Substitutions in a nanobody designed against PriB

The starting design was a nanobody that rested its CDR loops and part of its framework on the strands and loops of the replication restart protein PriB.

Starting nanobody: QVQLVESGGALVQPGGSLRLSCAASGFTFSTIVDSWYRQAPGKEREWVAAINYYENPPSYEDSVKGRFTISRDDARNTVYLQMNSLKPEDTAVYYCARLAKRGGKIARYWGQGTQVTVSS

PriB: MTNRLELSGVIAKDPKRSQSPAGVPHCHFVLEHRSYQREADLPRQVYCYINVVSSGKGLQVLTQDLAVGVHTKVAGFISYQTGRNGIGKLVLHADHIEIICSGD

Computed backbone of the complex, before any changes:
Amino acid sequence: MTNRLELSGVIAKDPKRSQSPAGVPHCHFVLEHRSYQREADLPRQVYCYINVVSSGKGLQVLTQDLAVGVHTKVAGFISYQTGRNGIGKLVLHADHIEIICSGD
Amino acid sequence: QVQLVESGGALVQPGGSLRLSCAASGFTFSTIVDSWYRQAPGKEREWVAAINYYENPPSYEDSVKGRFTISRDDARNTVYLQMNSLKPEDTAVYYCARLAKRGGKIARYWGQGTQVTVSS
């Protein structure tokens, strides 16, 4: 079953960095996306937030530089995750992260 | 040689205001984001505010929204933090930081910090 999402946006909240008991590093951040898309041949403004988690040392080299206001492109799989308060959130588990700079 | 220099830290009473400045020099390459962080004694450095070079508005940590304003003056290569309605919990060393791309490599640069003390 295919589960692949690619999204670009600006980091909206200060990234939180942690480590599992087994020593696996994690970086959690929120990606704010704004764009104009076409739907039924009409333009549509799109605005959304998504929670992103990056796990493992392979991505840590890049995630150490992430900060609020950084423009990034992320790709991975999505999962719906219910928190302790019973409120669920959509989480993108990133396996690819790219910092987008002007002129790219 | 790149440099960030903060100024404007002082001792103020609760409810007072301060304006911090961060003068940048030697940056001849692309700036991605300018930020303010703070570190209280015995605590980890925490993010306060950020301003980037896209069209989106500046971002703020929840506890400072409505009280602090980040701005920049591109002609002077200076970033500001206007702090109003100061509280004792705002006491910290305030650092400016710049994330920039130099020769394809992204790096974060820090200033030396300026002390803000809010006490009666």
């Amino acid at each position: 079953m295919t589960n692949r999402l690619e999204l670009s946006g600006v980091i909206a909240k200060d990234p939180k960095r942690s480590q599992s008991p087994a020593g696996v590093p994690h970086c959690h951040f929120v990606l704010e996306h704004r764009s104009y898309q076409r739907e039924a041949d009409l333009p549509r403004q799109v605005y959304c937030y998504i929670n992103v988690v990056s796990s493992g040392k392979g991505l840590q080299v890049l995630t150490q530089d992430l900060a609020v206001g950084v423009h990034t492109k992320v790709a991975g799989f999505i999962s719906y995750q219910t928190g302790r308060n019973g409120i669920g959130k959509l989480v993108l588990h990133a396996d690819h992260i790219e910092i987008i700079c002007s002129g790219d | 040689q790149v440099q960030l220099v903060e100024s404007g830290g002082a001792l103020v009473q609760p409810g007072g205001s301060l304006r911090l400045s961060c003068a940048a020099s030697g940056f001849t390459f692309s700036t991605i984001v300018d930020s303010w962080y703070r570190q209280a004694p015995g605590k980890e450095r925490e993010w306060v505010a950020a301003i980037n070079y896209y069209e989106n508005p500046p971002s703020y940590e929840d506890s400072v929204k409505g009280r602090f304003t980040i701005s920049r003056d591109d002609a002077r290569n200076t970033v500001y933090l206007q702090m109003n309605s100061l509280k004792p919990e705002d006491t910290a060393v305030y650092y400016c930081a710049r994330l920039a791309k130099r020769g394809g490599k992204i790096a974060r640069y820090w200033g030396q910090g300026t002390q803000v003390t809010v006490s009666s």

Residues are numbered sequentially along each chain, not by an antibody scheme. All structures and changes in binding were computed, and none was measured experimentally.

The nanobody's Trp47 and Ala50 lay against PriB Val68, with Trp47 also reaching target Asp14. In CDR2, Asn52 hydrogen-bonded to the backbone of PriB Gly69, while Tyr54 leaned on target His71 and bonded to the backbone of target Ile100. Ile32 of CDR1 covered PriB Val70 and Cys101. From CDR3, Lys101 met target Cys101 and Asp104, Ile106 sat on target Asp65 and Ile99, and Arg108 bonded to the PriB backbone at Asp65 and Leu66, near the like-charged target Arg17.

1. Asparagine in place of Tyr54, glutamate in place of Asn56 and histidine in place of Ile106 were predicted to impair binding severely. The variant could not be placed reliably, so its contacts were unknown. Asn56 had only grazed PriB Val10, making the loss of the other side chains, which rested on target His71 and Ile99, the likelier cause. The starting design remained the current lead.

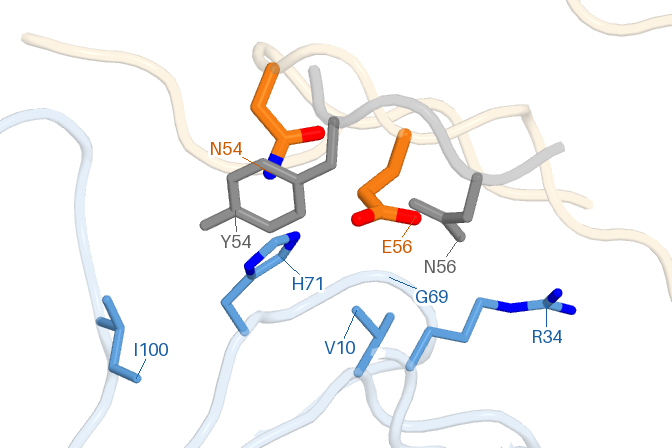
Asparagine for Tyr54 and glutamate for Asn56 near PriB Val10, His71 and Ile100, with old side chains gray, new ones orange and target residues blue. Here and below, any dashes link polar atoms that lie close in one sampled model; only those that persist from model to model count as bonds in the text.

2. The calculation favored leucine in place of Glu55, arginine in place of Ser59 and threonine in place of Ala107. In CDR2, Ser59 had hardly reached PriB Val68, whereas arginine lay along it and formed a salt bridge with target Glu32. Leu55 gained contact with target Gly69, Thr107 made no lasting contact, and Tyr54 lost its hydrogen bond. The new CDR2 contacts probably supplied the gain, and this variant became the current lead.

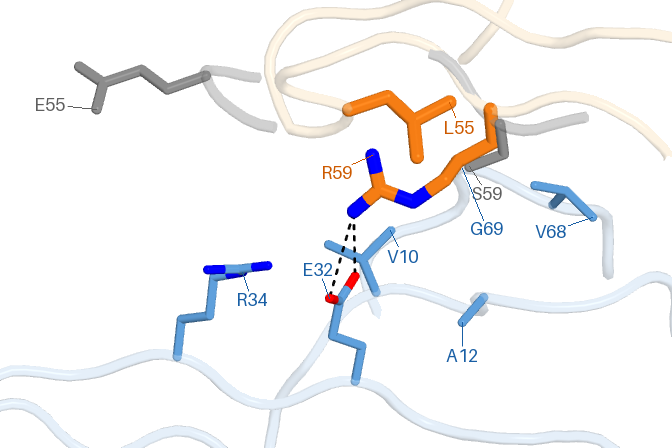
Arginine for Ser59 and leucine for Glu55, with PriB Glu32, Arg34, Val68 and Gly69.

3. With phenylalanine in place of Val33 and serine in place of Tyr54, the variant was strongly disfavored by the calculation. No trustworthy complex emerged. Val33 of CDR1 had just brushed PriB Val68, Gly69 and Val70, where a ring may not have fitted, and serine was probably too short to replace tyrosine against target His71.

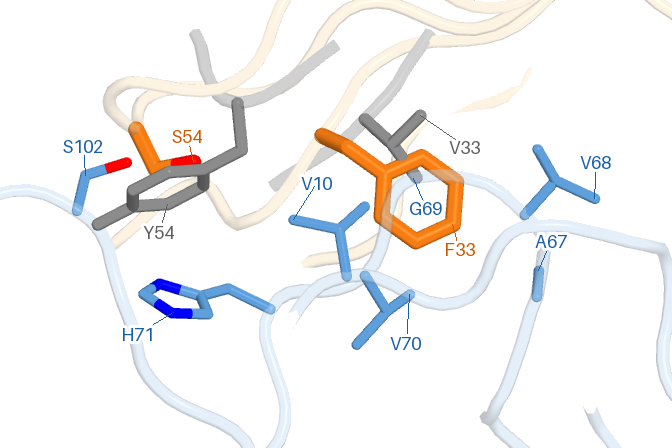
Phenylalanine for Val33 and serine for Tyr54, beside PriB Val68 through His71.

4. Glutamine in place of Asn52, glutamate in place of Tyr54 and leucine in place of Arg108 were predicted to diminish binding. Gln52 still touched PriB Gly69 but lacked the hydrogen bond, and Leu108 gave up the bond to target Leu66. Glu54 traded contact with target His71 for a hydrogen bond to target Ser102. Losing the bonds to the PriB backbone seemed the most plausible cost.

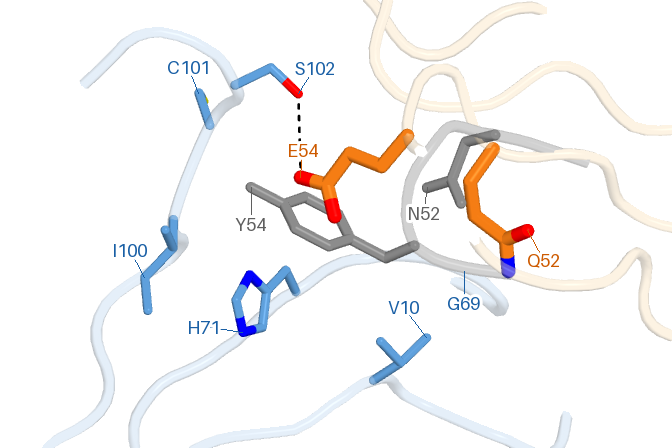
Glutamate for Tyr54 and glutamine for Asn52 near PriB Gly69, His71 and Ser102, with the old binder superposed on the new pose.

5. A variant with tyrosine in place of Ile106 and proline in place of Arg108 was computed to be unfavorable. Tyr106 lay against PriB Ile99 and Cys101 and bonded to the backbone of the former, but left target Asp65. Proline only skimmed that aspartate and could not reproduce arginine's bond to target Leu66. These losses apparently outweighed what tyrosine added.

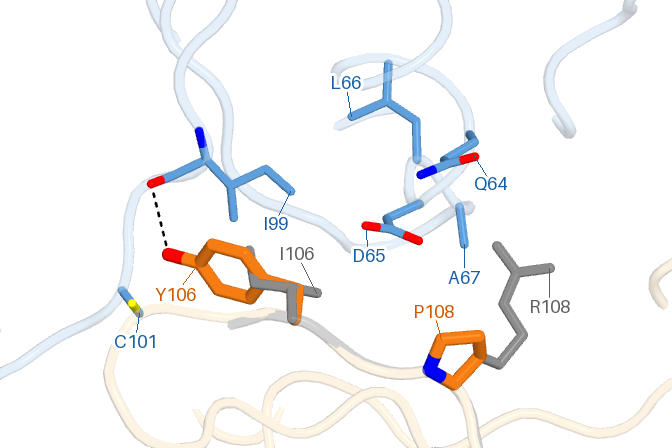
Tyrosine for Ile106 and proline for Arg108, with PriB Asp65, Leu66, Ile99 and Cys101.

6. Methionine in place of Tyr54 and valine in place of Leu99 were predicted to boost binding greatly. Met54 kept the contact with PriB His71, and Val99 in CDR3, like leucine, touched the target only lightly. Elsewhere, Ile32 settled onto target Val70, and Arg108 exchanged its bond to target Leu66 for contact with target Asp65, including a hydrogen bond from its own backbone. The smaller valine may have let the loops seat better, although the contacts did not establish this. Both substitutions passed into the current lead.

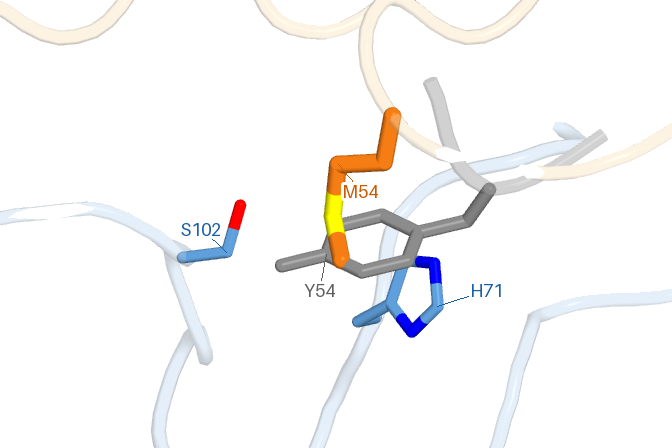
Methionine for Tyr54 beside PriB His71 and Ser102, with the old binder overlaid on the new pose.

7. Phenylalanine in place of both Ala50 and Lys101, with histidine in place of Ile106, was computed to be highly unfavorable. The prediction gave no dependable arrangement. All the replaced residues had rested on PriB: Ala50 on its Val68, Lys101 on its Cys101, and Ile106 on its Asp65 and Ile99. Crowding seemed likely where a ring replaced alanine's methyl group, but any of the changes could have contributed.

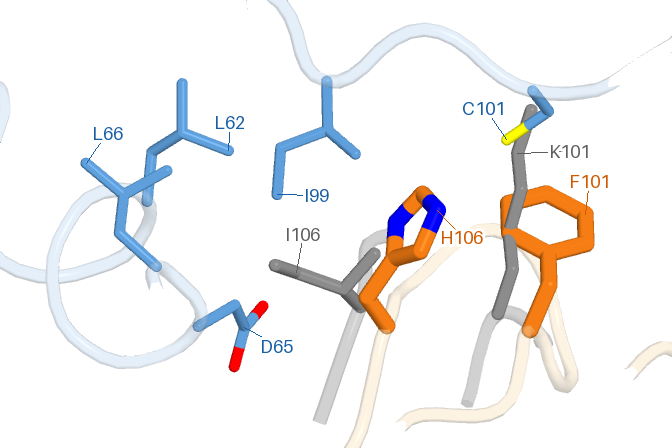
Histidine for Ile106 and phenylalanine for Lys101, with PriB Asp65, Ile99 and Cys101.

8. The calculation strongly disfavored isoleucine in place of Ala50 together with tyrosine in place of Lys101. Again the nanobody found no convincing position, this time with Ile106 intact. That suggested little tolerance for added bulk over PriB Val68, for an aromatic ring over PriB Cys101, or for both.

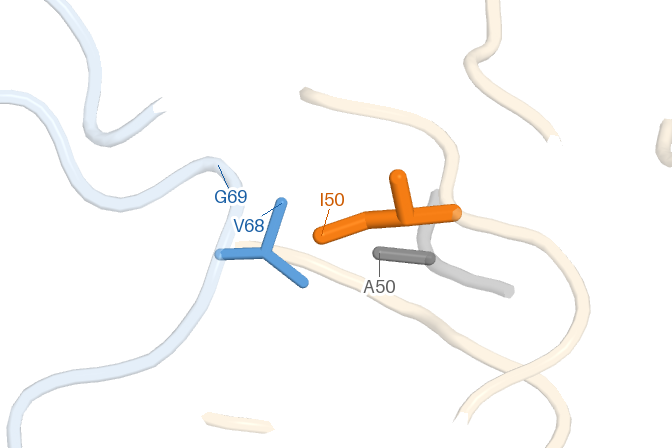
Isoleucine for Ala50, next to PriB Val68 and Gly69.

9. Tyrosine in place of Met54 and alanine in place of Thr107, both reversions, were predicted to be neutral. Tyr54 now lay on PriB Ser102 instead of His71, Ala107 grazed target Asp65 as threonine had, and Ile106 picked up target Leu62. Since methionine appeared dispensable, Val99 was the likelier source of the gain in variant 6. The current lead kept Met54 and Thr107.

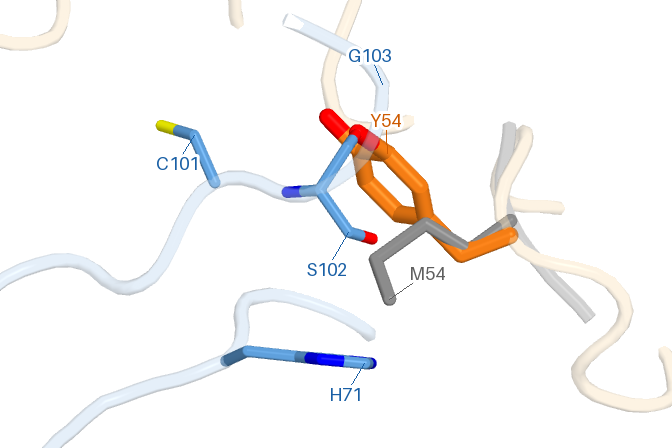
Tyrosine for Met54, with PriB His71, Cys101 and Ser102.

10. Asparagine in place of Arg59, threonine in place of Val99 and arginine in place of Thr107 were predicted to impair binding. Asn59 stayed against PriB Val68 but, being short and uncharged, lost the salt bridge to target Glu32. The faint contacts at nanobody positions 99 and 107 were unchanged, leaving the missing charge pair as the simplest inference.

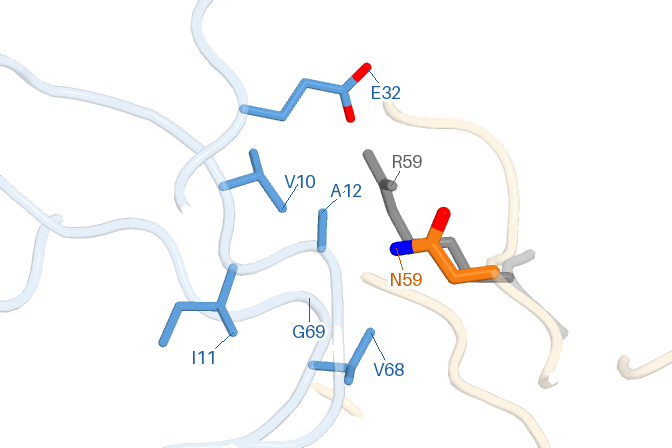
Asparagine for Arg59, with PriB Val10, Glu32 and Val68.

11. The combination of alanine in place of Val33, aspartate in place of Asn52 and histidine in place of Tyr53 was disfavored by the calculation. Ala33 and Asp52 both touched PriB Gly69, but the hydrogen bond to its backbone was gone, perhaps because aspartate lacks asparagine's amide donor. His53 scarcely reached target Ser102. New hydrogen bonds from Tyr37 to target Asp14 and from Asn56 to target His71 evidently did not compensate.

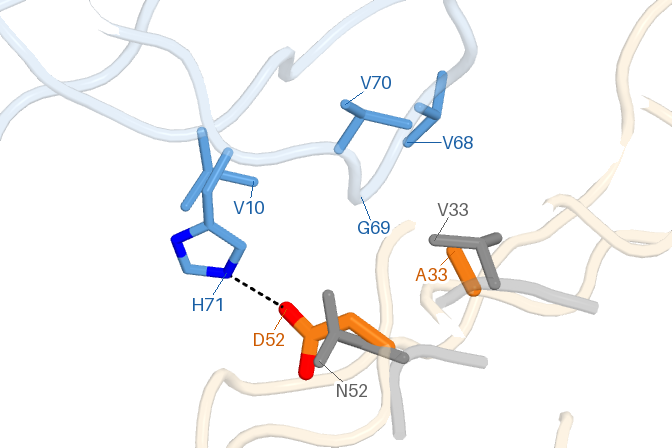
Alanine for Val33 and aspartate for Asn52, beside PriB Val68 through His71.

12. With methionine in place of Val33, histidine in place of Asn52 and asparagine in place of Met54, binding was predicted to diminish sharply. The modelled complex was too uncertain to read. Larger residues at positions 33 and 52 may have crowded PriB Gly69 and broken the hydrogen bond there, while asparagine offered less nonpolar surface to target His71.

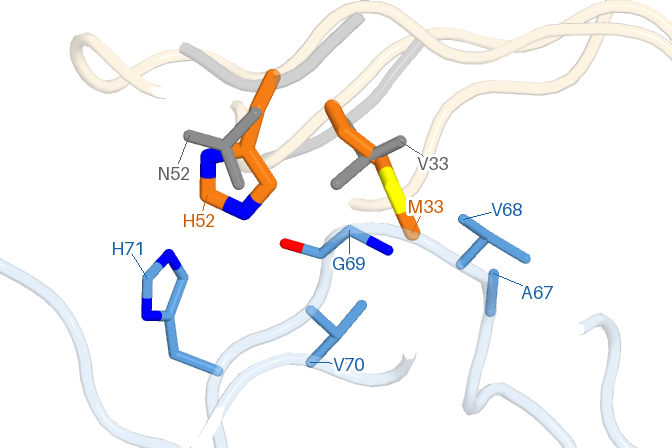
Methionine for Val33 and histidine for Asn52 near PriB Val68 through His71, with the variant superposed on the earlier design's pose.

13. Histidine in place of Tyr53, glutamate in place of Met54 and isoleucine in place of Pro57 were predicted to improve binding. Whereas methionine had rested on PriB His71, Glu54 lay on target Cys101 and Ser102 and bonded to the serine's backbone. Positions 53 and 57 had no persistent contact before or after, while Arg59 added target Val10 and Ile106 added target Leu62. Glu54 was the plausible contributor; in variant 4, replacing Asn52 and Arg108 may have masked any benefit. This variant became the current lead.

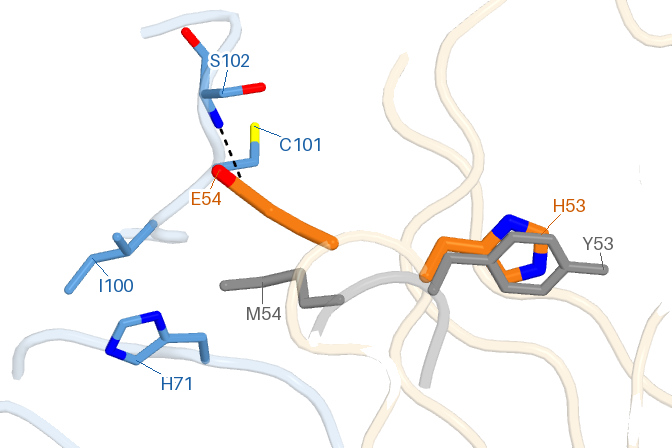
Glutamate for Met54 and histidine for Tyr53, with PriB His71, Cys101 and Ser102.

14. A variant with alanine in place of Val33 and isoleucine in place of both Glu54 and Leu55 was computed to be very unfavorable. Ala33 lost valine's close fit against PriB Gly69 and Val70, and Ile54 lost the hydrogen bond to target Ser102. The nanobody shifted, drawing Ile32 off target Cys101 and Trp47 off target Val68. New contacts, including Ile55 on target Val10 and Tyr37 on target Asp14, appeared to be a poor exchange.

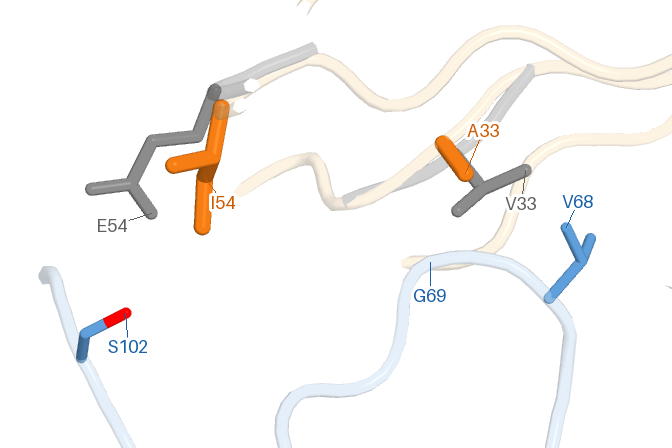
Isoleucine for Glu54 and alanine for Val33 near PriB Val68, Gly69 and Ser102, with the old binder aligned to the new pose.

15. Serine in place of Lys105 and proline in place of Arg108 were predicted to be deleterious. Neither residue at position 105 engaged PriB consistently. Pro108 stayed against target Asp65 but lost the hydrogen bonds to it and to the backbone of target Gln64, and Ile106 slipped off target Leu62. Proline has no donor in either its side chain or its backbone, which probably explained the decline.

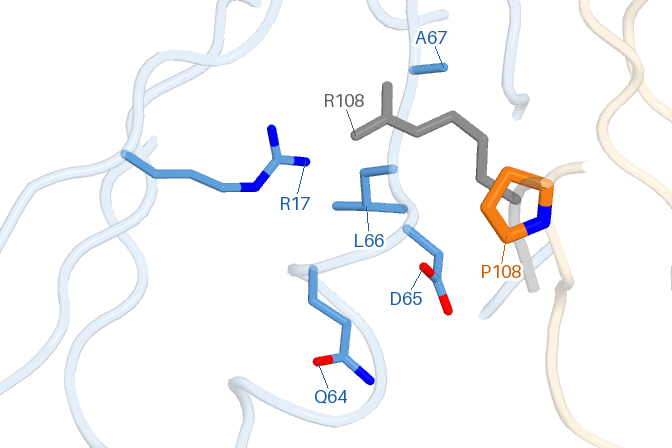
Proline for Arg108, with PriB Arg17, Gln64 and Asp65.

16. The calculation heavily disfavored leucine in place of Ile32, methionine in place of Ile106 and tyrosine in place of Thr107. Leu32 kept PriB Cys101 but lost PriB Val70, Met106 lost target Leu62, and Tyr107 merely brushed target Asp65. Arg108 moved a hydrogen bond from target Gln64 to target Leu66. Isoleucine's branched shape may have mattered, but such modest changes did not fully explain so large a drop.

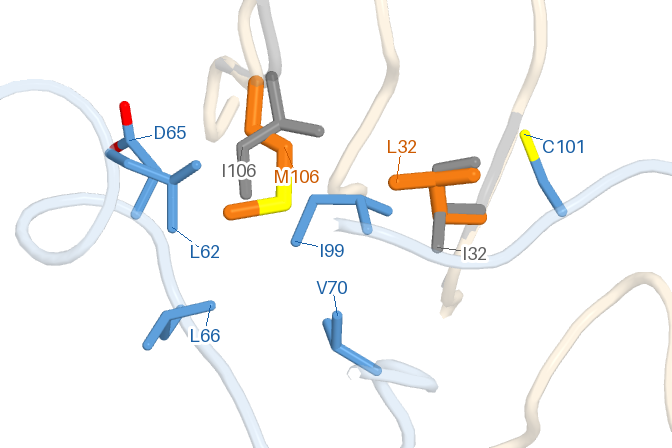
Methionine for Ile106 and leucine for Ile32, with PriB Leu62, Val70, Ile99 and Cys101.

17. Arginine in place of Glu54 and glutamine in place of Arg108 were predicted to be highly deleterious. Arg54 bonded to PriB His71 but gave up target Cys101 and the backbone bond at target Ser102. Gln108 held on to target Asp65 and removed the like charge near target Arg17, yet lost the bond to target Gln64. Bonds to the PriB backbone again seemed worth more than what replaced them.

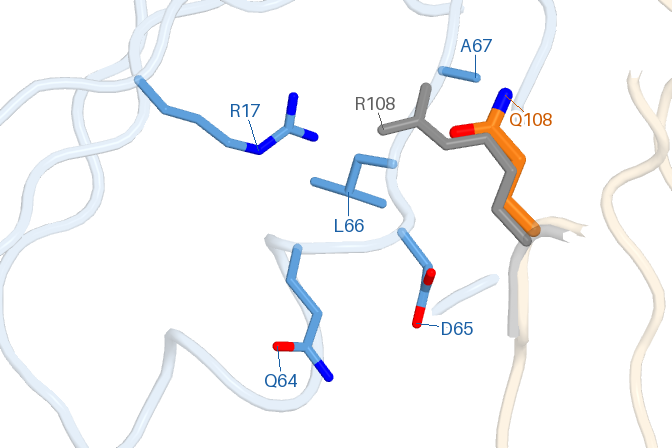
Glutamine for Arg108, with PriB Arg17, Gln64 and Asp65.

18. Alanine in place of Val33, tyrosine in place of Asn52 and valine in place of Ile106 were predicted to impair binding drastically. No credible binding geometry remained. Tyrosine was probably too large for asparagine's site at PriB Gly69, while the shorter side chains may have left gaps at target Val70 and around target Leu62, Leu66 and Ile99.

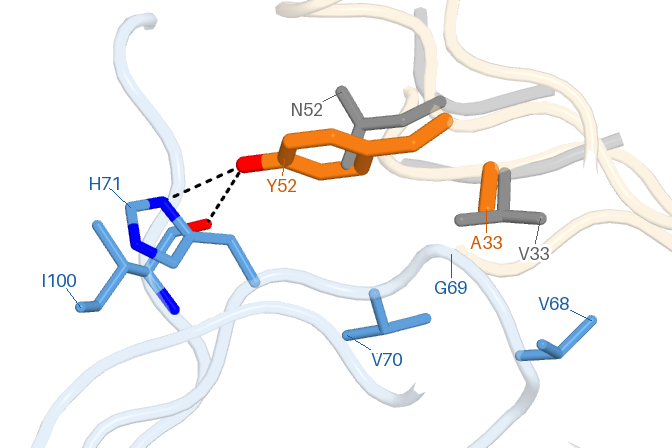
Tyrosine for Asn52 and alanine for Val33, beside PriB Val68 through His71.

The best design overall was variant 13, which carried His53, Glu54, Leu55, Ile57, Arg59, Val99 and Thr107 from variants 2, 6 and 13. Its interface was modelled with confidence, and it was predicted to bind far better than the starting design.

Final nanobody: QVQLVESGGALVQPGGSLRLSCAASGFTFSTIVDSWYRQAPGKEREWVAAINHELNIPRYEDSVKGRFTISRDDARNTVYLQMNSLKPEDTAVYYCARVAKRGGKITRYWGQGTQVTVSS

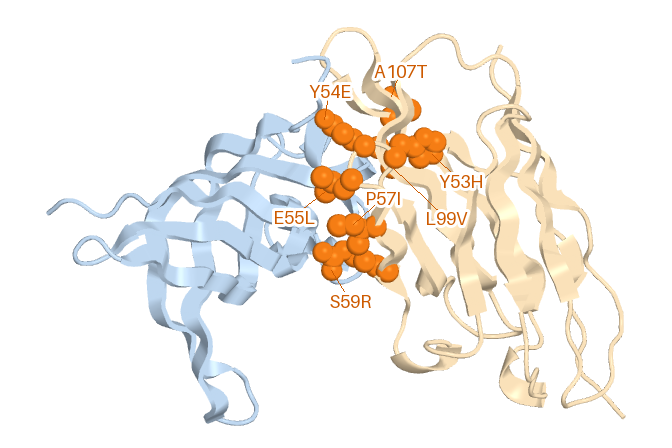
The whole final complex, with PriB pale blue, the nanobody pale orange and side chains that differ from the start as orange spheres.

Taken together, the predictions favored a binder that fitted compact nonpolar groups against PriB: Ile32 and Val33 over target Gly69, Val70 and Cys101, a small Ala50 beside Trp47 on target Val68, and Ile106 on the patch of target Leu62, Leu66 and Ile99. They also favored polar side chains able to reach the target backbone, namely Asn52 at PriB Gly69, Glu54 at PriB Ser102 and Arg108 at PriB Gln64, although position 54 accepted methionine and tyrosine too. A long, positive Arg59 suited target Glu32, Lys101 stayed on target Cys101, and Val99 seemed to help indirectly.

The calculation disfavored variants with added bulk at nanobody positions 33, 50 or 52, an aromatic ring at 101, or any tested replacement of Ile32, Val33, Asn52, Arg59, Ile106 or Arg108. Because substitutions always came in groups, these preferences remained inferences, but new contacts generally failed to make up for a disturbed nonpolar fit or lost backbone bonds from Asn52 and Arg108.